Interviewer: The target is a bacterial coenzyme Q-binding protein, the COQ10 START domain-containing protein, with this sequence: MYQLKRTQFIPADLKVCWDFFSNPNNLQKITPEYMRFQVLTTVPEKMYEGLMIGYTVRPVLGIKLNWLTEITHVQDQQFFVDEQRIGPYRIWHHEHHFKTVEGGVEMTDIVTYQLPLGFLGKLAHWLFVRKQLEQIFTHRFASVETLF

The starting design is an antibody Fv: VH: DVQLQESGPSLVKPSQTLSLTCSVTGDSKKINAWSWIRKFPGNRLEYMGYVDNDGLTDYNPSLKSRISITRDTSKNQYYLDLNSVTTEDTATYYCANFELDYWGQGTLVTVSA VL: DIVLTQSPATLSVTPGNSVSLSCRASQSINNLLHWYQQKSHESPRLLIKYASTLESGIPSRFRGRGRGTRFRLSINSVETEDFGMYFCQQAETFLFTFGGGTKLEIK

Backbone model:
Amino acid sequence: MYQLKRTQFIPADLKVCWDFFSNPNNLQKITPEYMRFQVLTTVPEKMYEGLMIGYTVRPVLGIKLNWLTEITHVQDQQFFVDEQRIGPYRIWHHEHHFKTVEGGVEMTDIVTYQLPLGFLGKLAHWLFVRKQLEQIFTHRFASVETLF
Amino acid sequence: DVQLQESGPSLVKPSQTLSLTCSVTGDSKKINAWSWIRKFPGNRLEYMGYVDNDGLTDYNPSLKSRISITRDTSKNQYYLDLNSVTTEDTATYYCANFELDYWGQGTLVTVSA
Amino acid sequence: DIVLTQSPATLSVTPGNSVSLSCRASQSINNLLHWYQQKSHESPRLLIKYASTLESGIPSRFRGRGRGTRFRLSINSVETEDFGMYFCQQAETFLFTFGGGTKLEIK
Repeated sequence: MYQLKRTQFIPADLKVCWDFFSNPNNLQKITPEYMRFQVLTTVPEKMYEGLMIGYTVRPVLGIKLNWLTEITHVQDQQFFVDEQRIGPYRIWHHEHHFKTVEGGVEMTDIVTYQLPLGFLGKLAHWLFVRKQLEQIFTHRFASVETLF
Repeated sequence: DVQLQESGPSLVKPSQTLSLTCSVTGDSKKINAWSWIRKFPGNRLEYMGYVDNDGLTDYNPSLKSRISITRDTSKNQYYLDLNSVTTEDTATYYCANFELDYWGQGTLVTVSA
Repeated sequence: DIVLTQSPATLSVTPGNSVSLSCRASQSINNLLHWYQQKSHESPRLLIKYASTLESGIPSRFRGRGRGTRFRLSINSVETEDFGMYFCQQAETFLFTFGGGTKLEIK
């Protein structure tokens, strides 16, 4: 079981920040282009508890992965949680926290994940998967810096 | 609100290509992938495949050598081409979004000599 | 491919009575099963998504339950507009597949 935690300051009002991140249509704007992120299901402009978002990504060697995400918790302007229902992880739990601080918003991403059992060479795969996740969140950080 | 409508010939000869158009009206920006489904005589439904916003497709393996699903986003139209048809391709053809909650009215296509 | 087996093939019912339709999957599909209604000369209409979530605009007399391989659609107090075909569909694995249908008809 692994955890990734990232915190980013955003110089914007809480509502502006929340409205951007709680709109699933904006996810592609902060996802690296090489991932070929494509939403397949119809998604609303504002998420709600129980919302299912289906999409494809191509993270490694152009291999298409199908992903289904459920939004499990939404507390307006405070946090939301997404969890994998179809995808490459045994466990994927992603918390998005938003806290007003001096001059803007502190956004914290907490990802708790576990790779499937029987994964050969899991040390090498763990290093590769962790590195890829770090690249994704580095891109997310940079994209957010340019959008705000 | 989104509406989908199929159009095309109602009769196709064996060995020819069946070509259908799905026209989308209303708030089409909600739809991110477009599916084709057919219903055979006897009420058997078969998923045929989809095309996404990048033009990438995924097809029913039983149809993979004969099927092409394409799009023209400037016209809000999505197309089905099914090559080398036989009488066993006689069915009502539907277009729908990926999660299959918006369906067209369906168009009956008969394959007959 | 994941095979969905619906039973019974035909169900005759007097309006006002309740019924239950069965869909069984050849392997676990978790809760990724949807139910559709199709009346004569109409397109399929989504009733229940993800085994138990009622689609907007669908009457509350429809209920879905199940997980894994066994799923049921219940109609409490059947109304005359409910007669027609009912299909289950799995969304867990591409290729998406449908059950063979249950015809709900007046007794």

How does it sit?

Designer: All structures and outcomes here are model predictions, and experiments might show otherwise. H: and L: mark the binder's heavy and light chains, each numbered sequentially, and unprefixed residues are the target's. The heavy chain gathers around the loop from Q38 to T42 and reaches R36 and K64. The light chain rests on strand residues M52, L68 and I86.

Interviewer: The first trial pairs H:D58E with H:F98A. H:D58 forms a salt bridge with K64, and H:F98 lies against L40 and T41. Better binder, worse or equivalent?

Designer: A far worse one, by prediction, with no reliable pose. Removing the ring probably leaves a hollow beside L40, though the longer acid could also be responsible.

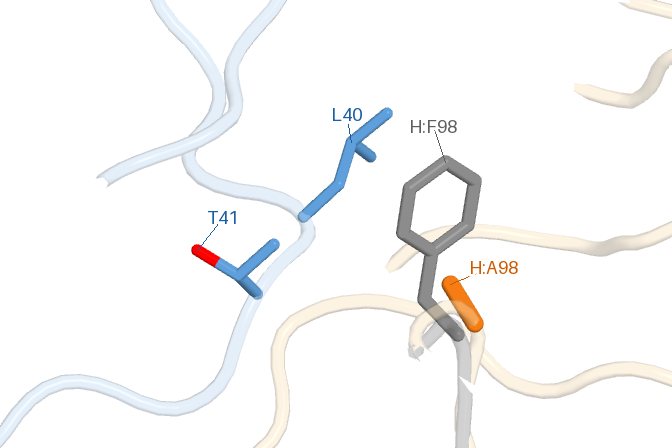
H:F98A overlaid on the earlier pose near L40 and T41, with the old side chain gray, the new one orange and target residues blue. In every panel, a dashed line is a polar contact in that particular model; only those that persist from model to model count as bonds in the text.

Interviewer: Next come H:K30S, H:F98Y and L:Y50L. H:K30 touches T42 and shares a backbone hydrogen bond with it, H:F98 covers L40 and T41, and L:Y50 rests on M52. Do these strengthen binding?

Designer: No, predicted binding weakens sharply, and the placement is uncertain. An added hydroxyl may crowd L40, or the smaller residues may lose packing; the effects can't be separated.

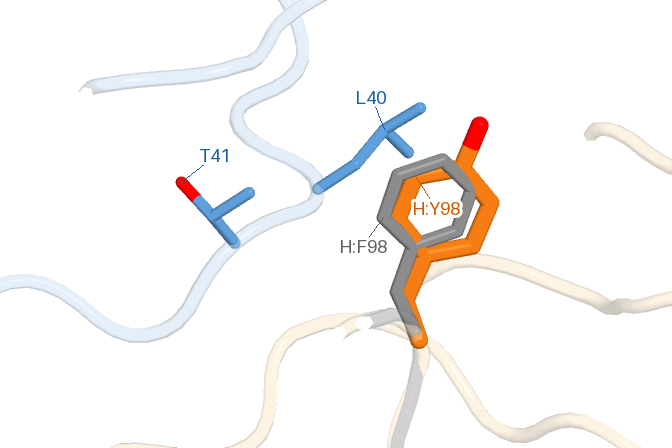
H:F98Y overlaid on the earlier pose beside L40 and T41.

Interviewer: L:N30 has no consistent contact with the target. Will the target be held less tightly after L:N30D?

Designer: No, about equally tightly in the model, so the swap isn't kept. The aspartate forms a salt bridge with R85, and L:N31 gains a hydrogen bond to it. But L:R67 now lies near R85 too, and their like charges may offset the benefit.

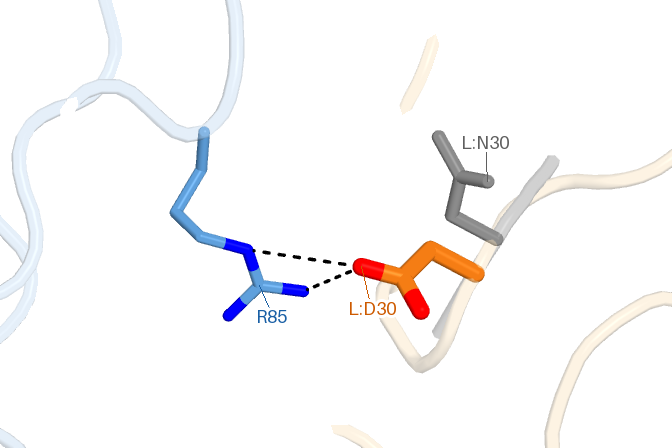
L:N30D shown with target residue R85.

Interviewer: H:N32 packs against V39 and L40 and hydrogen-bonds to the T41 backbone. H:D54 pairs with R36 and both touches and hydrogen-bonds to Q38. How do H:N32E and H:D54E affect affinity?

Designer: Predicted affinity falls steeply, and no dependable pose emerges. Both side chains lengthen, which may spoil short-range hydrogen bonds, and glutamate lacks asparagine's hydrogen-bond donor.

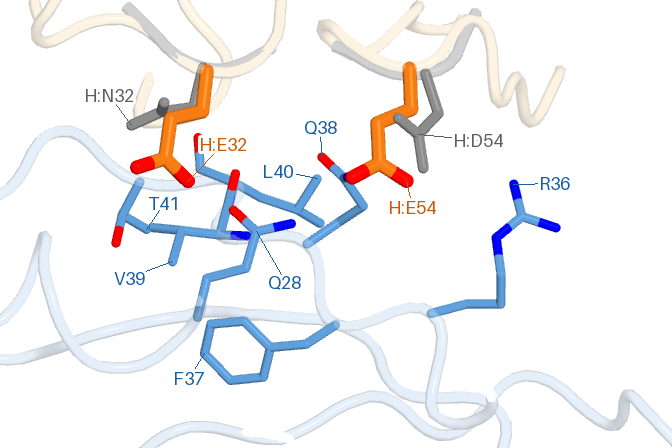
H:N32E and H:D54E overlaid on the earlier pose near R36, Q38, V39, L40 and T41.

Interviewer: L:L32 sits against L68 and I86. How would you rate L:L32W?

Designer: As a much worse predicted binder, with no convincing placement. Tryptophan keeps the hydrophobic character, so I suspect it is too bulky for the space leucine fills.

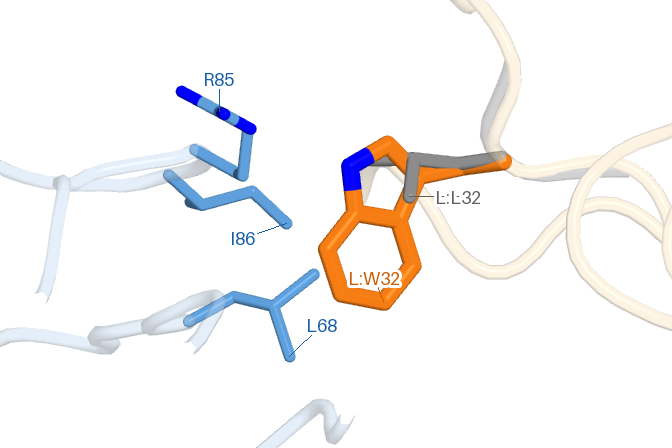
L:L32W overlaid on the earlier pose among L68, R85 and I86.

Interviewer: H:N53 only grazes Q38. Does H:N53W bring stronger binding?

Designer: No, computed binding is far weaker and the pose is unresolved. So little contact hardly explains that. Perhaps the large ring crowds the target or distorts its own loop.

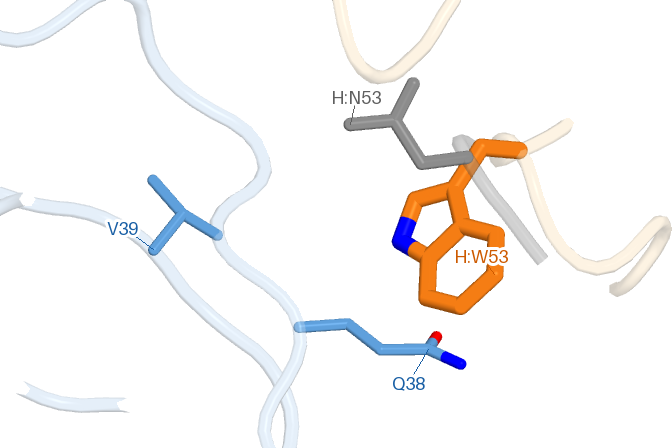
H:N53W shown with Q38 and V39.

Interviewer: H:L56 brushes R36 and R58. Is the target bound less tightly after H:L56D?

Designer: No, more tightly, the model says. The aspartate forms salt bridges with R58 and K64. A carboxylate plausibly suits this positive patch better than a hydrocarbon side chain does. This variant becomes the working design.

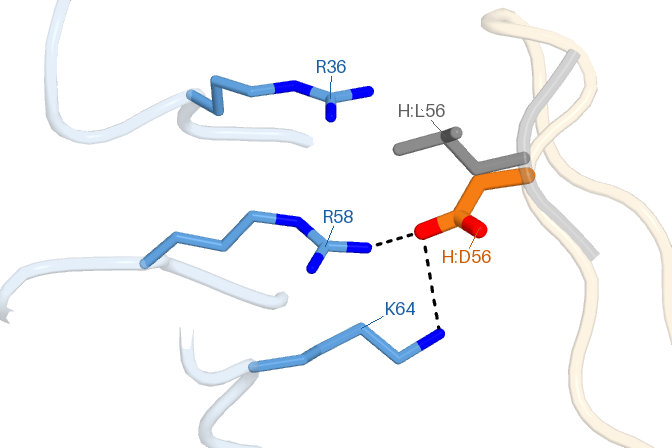
H:L56D shown with R36, R58 and K64.

Interviewer: On that design, take H:K30R and L:Y50F, where the old residues meet T42 and M52 respectively. What happens to affinity?

Designer: There is no discernible predicted effect, and neither is kept. The arginine still touches T42 but loses the backbone hydrogen bond, while H:N97 picks up a hydrogen bond to T42. Phenylalanine still rests on M52, suggesting the hydroxyl is dispensable there.

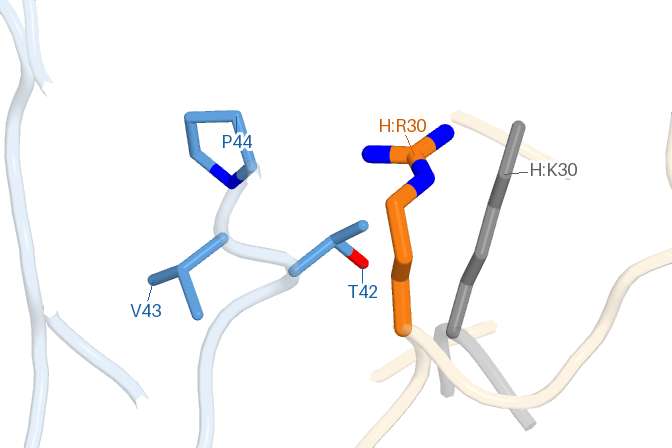
H:K30R shown with T42, V43 and P44.

Interviewer: Now H:D56L with H:E99A. H:D56 bridges to R58 and K64. H:E99 lies against T41 and T42, hydrogen-bonding to the T42 backbone and side chain. Better, worse or equivalent?

Designer: Far worse in the prediction, without a trustworthy pose. The swaps strip carboxylates from separate sites, probably costing both the salt bridges and the hold on T42.

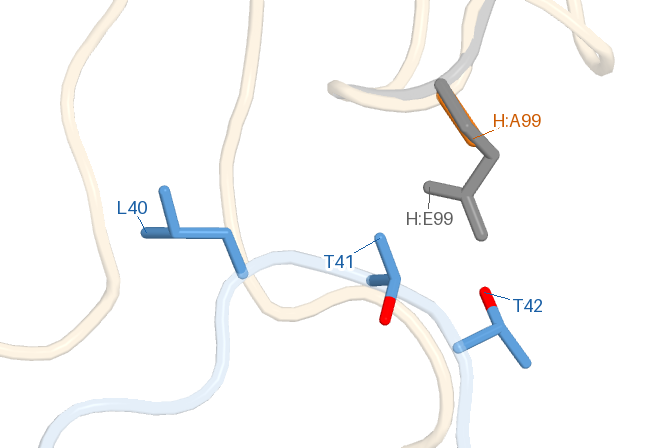
H:E99A overlaid on the earlier pose beside L40, T41 and T42.

Interviewer: H:N53 is just within reach of Q38, H:T57 skims K64, and L:Y50 lies on M52. Do H:N53S, H:T57D and L:Y50K improve on the working design?

Designer: No, modelled binding weakens greatly, and the placement is unreliable. Lysine is a poor chemical match for methionine, which makes it a suspect, but either heavy-chain swap could contribute.

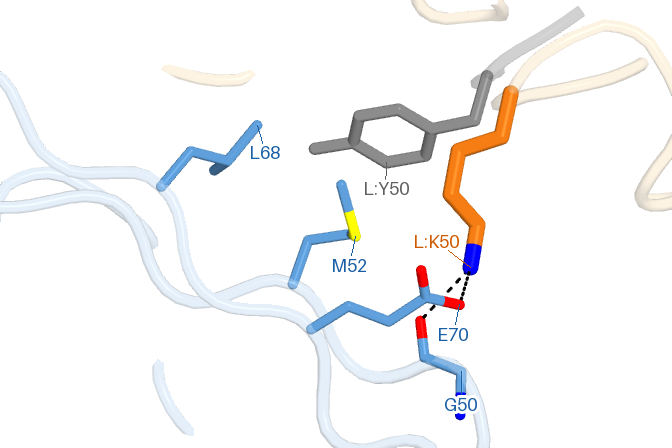
L:Y50K shown with G50, M52, L68 and E70.

Interviewer: What about H:E99A alone, replacing the glutamate that holds T41 and T42? Will the target be bound less tightly?

Designer: Yes, less tightly by prediction, though the drop is smaller than with H:D56L included. Alanine makes only glancing contact with L40, T41 and T42, and its neighbors shift. H:K30 leaves T42 for a salt bridge with E45, while H:N32 trades L40 for Q38 and a hydrogen bond to the V39 backbone. The carboxylate seems to keep this loop in register.

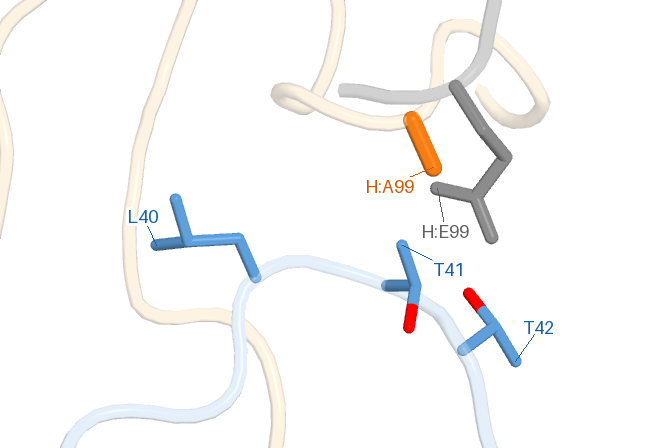
H:E99A shown with L40, T41 and T42.

Interviewer: Consider H:E99D, L:N30D and L:Y50F together. H:E99 grips T41 and T42, L:N30 has no steady partner, and L:Y50 meets M52. What is the effect on affinity?

Designer: Predicted affinity increases, and all three enter the working design. H:D99 keeps the T41 packing and the hydrogen bond to the T42 backbone. L:D30 pairs with R85, L:N31 hydrogen-bonds to it, and L:F50 stays on M52. Each light-chain swap appeared earlier in a neutral trial, so the shorter acid may matter, but so may the combination.

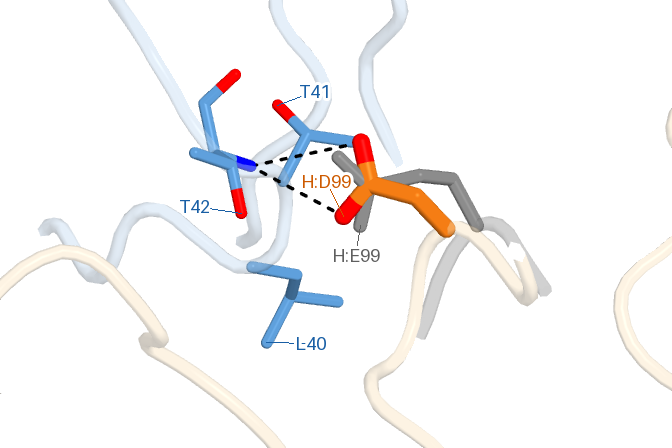
H:E99D shown with L40, T41 and T42.

Interviewer: In this design, H:D54 only brushes Q38, and L:E92 hardly reaches I86. How do you judge H:D54G with L:E92R?

Designer: A better predicted binder, and both swaps carry forward. Glycine remains marginal at Q38, while the arginine packs against I86, presumably through its long hydrocarbon stem. Glycine might also relax its loop, so neither gets sole credit.

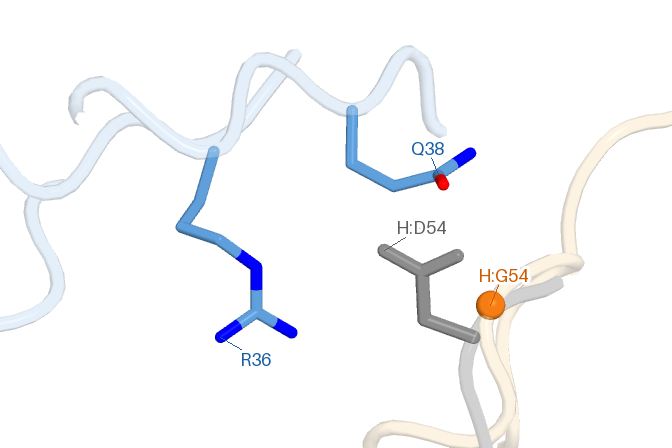
H:D54G shown with R36 and Q38.

Interviewer: H:A33 nestles against L40, and L:D30 pairs with R85. Do H:A33G and L:D30E give stronger binding?

Designer: No, expected binding is much weaker. Glutamate retains the R85 salt bridge, but glycine scarcely reaches L40. H:K30 also exchanges its packing on T42 for a backbone hydrogen bond. The missing methyl is a plausible cause, although the longer acid isn't cleared.

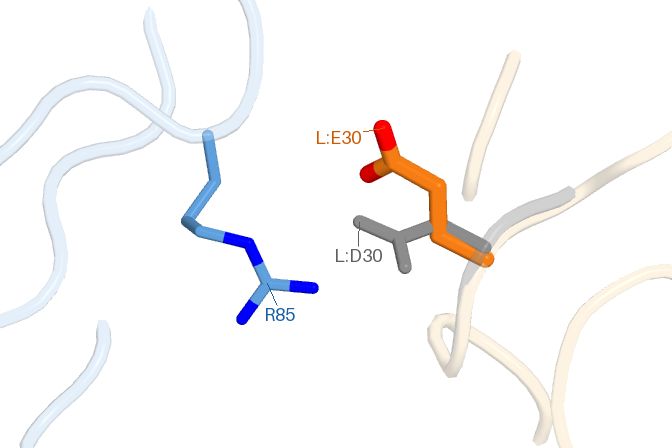
L:D30E shown with R85.

Interviewer: Take H:A33F, H:D99H and L:R92V. H:A33 meets L40, H:D99 touches T41 and hydrogen-bonds to T42, and L:R92 leans on I86. Will the hold be looser?

Designer: Yes, far looser in the model, with no credible pose. Phenylalanine may overfill the space by L40, histidine removes the carboxylate, and valine may fall short of I86. Any of these could be responsible.

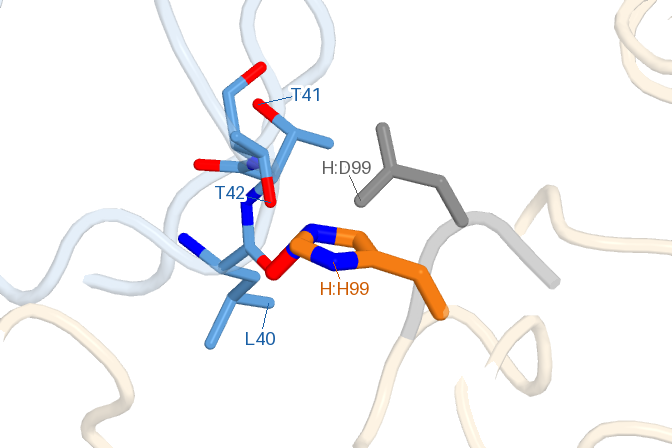
H:D99H shown with L40, T41 and T42.

Interviewer: H:N32 lies along V39 and L40, hydrogen-bonding to the T41 backbone, and H:F98 covers L40 and T41. What do H:N32T and H:F98L do to affinity?

Designer: Computed affinity drops heavily, and the pose is again uncertain. Threonine may not reach the backbone, and leucine lacks the ring's flat face. Their separate effects are unknown.

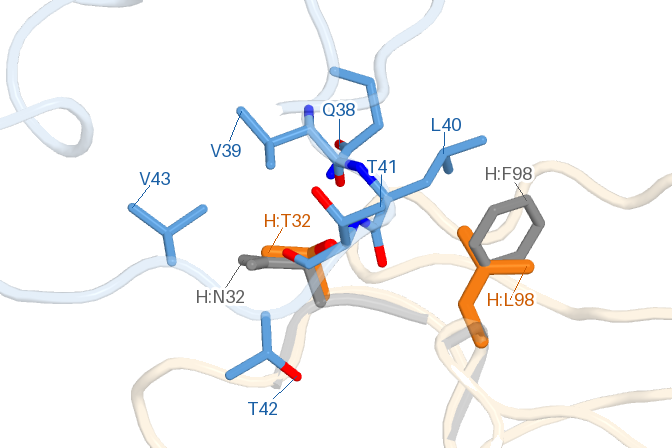
H:N32T and H:F98L overlaid on the earlier pose along the stretch from Q38 to V43.

Interviewer: Which design comes out best overall?

Designer: The one carrying H:D54G, H:L56D, H:E99D, L:N30D, L:Y50F and L:E92R. It has a confidently modelled interface and is predicted to bind far better than the start. Its sequence is: VH: DVQLQESGPSLVKPSQTLSLTCSVTGDSKKINAWSWIRKFPGNRLEYMGYVDNGGDTDYNPSLKSRISITRDTSKNQYYLDLNSVTTEDTATYYCANFDLDYWGQGTLVTVSA VL: DIVLTQSPATLSVTPGNSVSLSCRASQSIDNLLHWYQQKSHESPRLLIKFASTLESGIPSRFRGRGRGTRFRLSINSVETEDFGMYFCQQARTFLFTFGGGTKLEIK

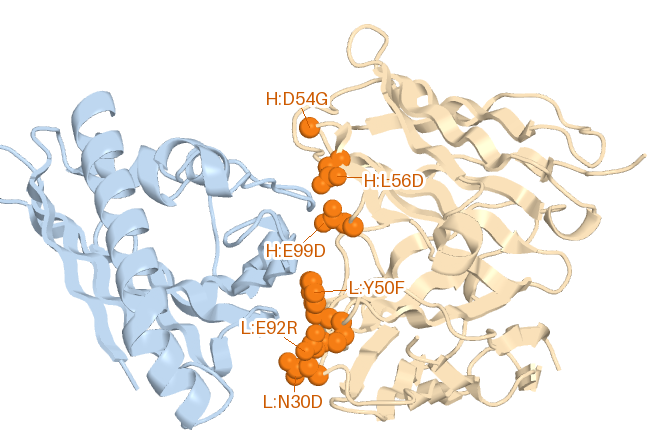
The final complex, with the target pale blue, the binder pale orange and side chains that differ from the start as orange spheres.

Interviewer: So what does this target want from a binder?

Designer: The predictions favor a close fit around L40, T41 and T42. That means a small methyl at H:A33, aromatic rings at H:Y50 and H:F98, and hydrogen bonds from H:N32, H:N97 and an acid at H:99. They also favor aspartate at H:56, facing R58 and K64. On the strands, they favor leucine at L:32 against L68 and I86, a ring at L:50 on M52, and possibly arginine at L:92 on I86. Aspartate at L:30 pairs with R85, but brings no clear gain alone.

They argue against tryptophan at L:32 or H:53, and against alanine at H:99. Every variant altering H:N32, H:A33 or H:F98 also fares much worse, though always alongside other swaps, so leaving those three unchanged is the cautious choice.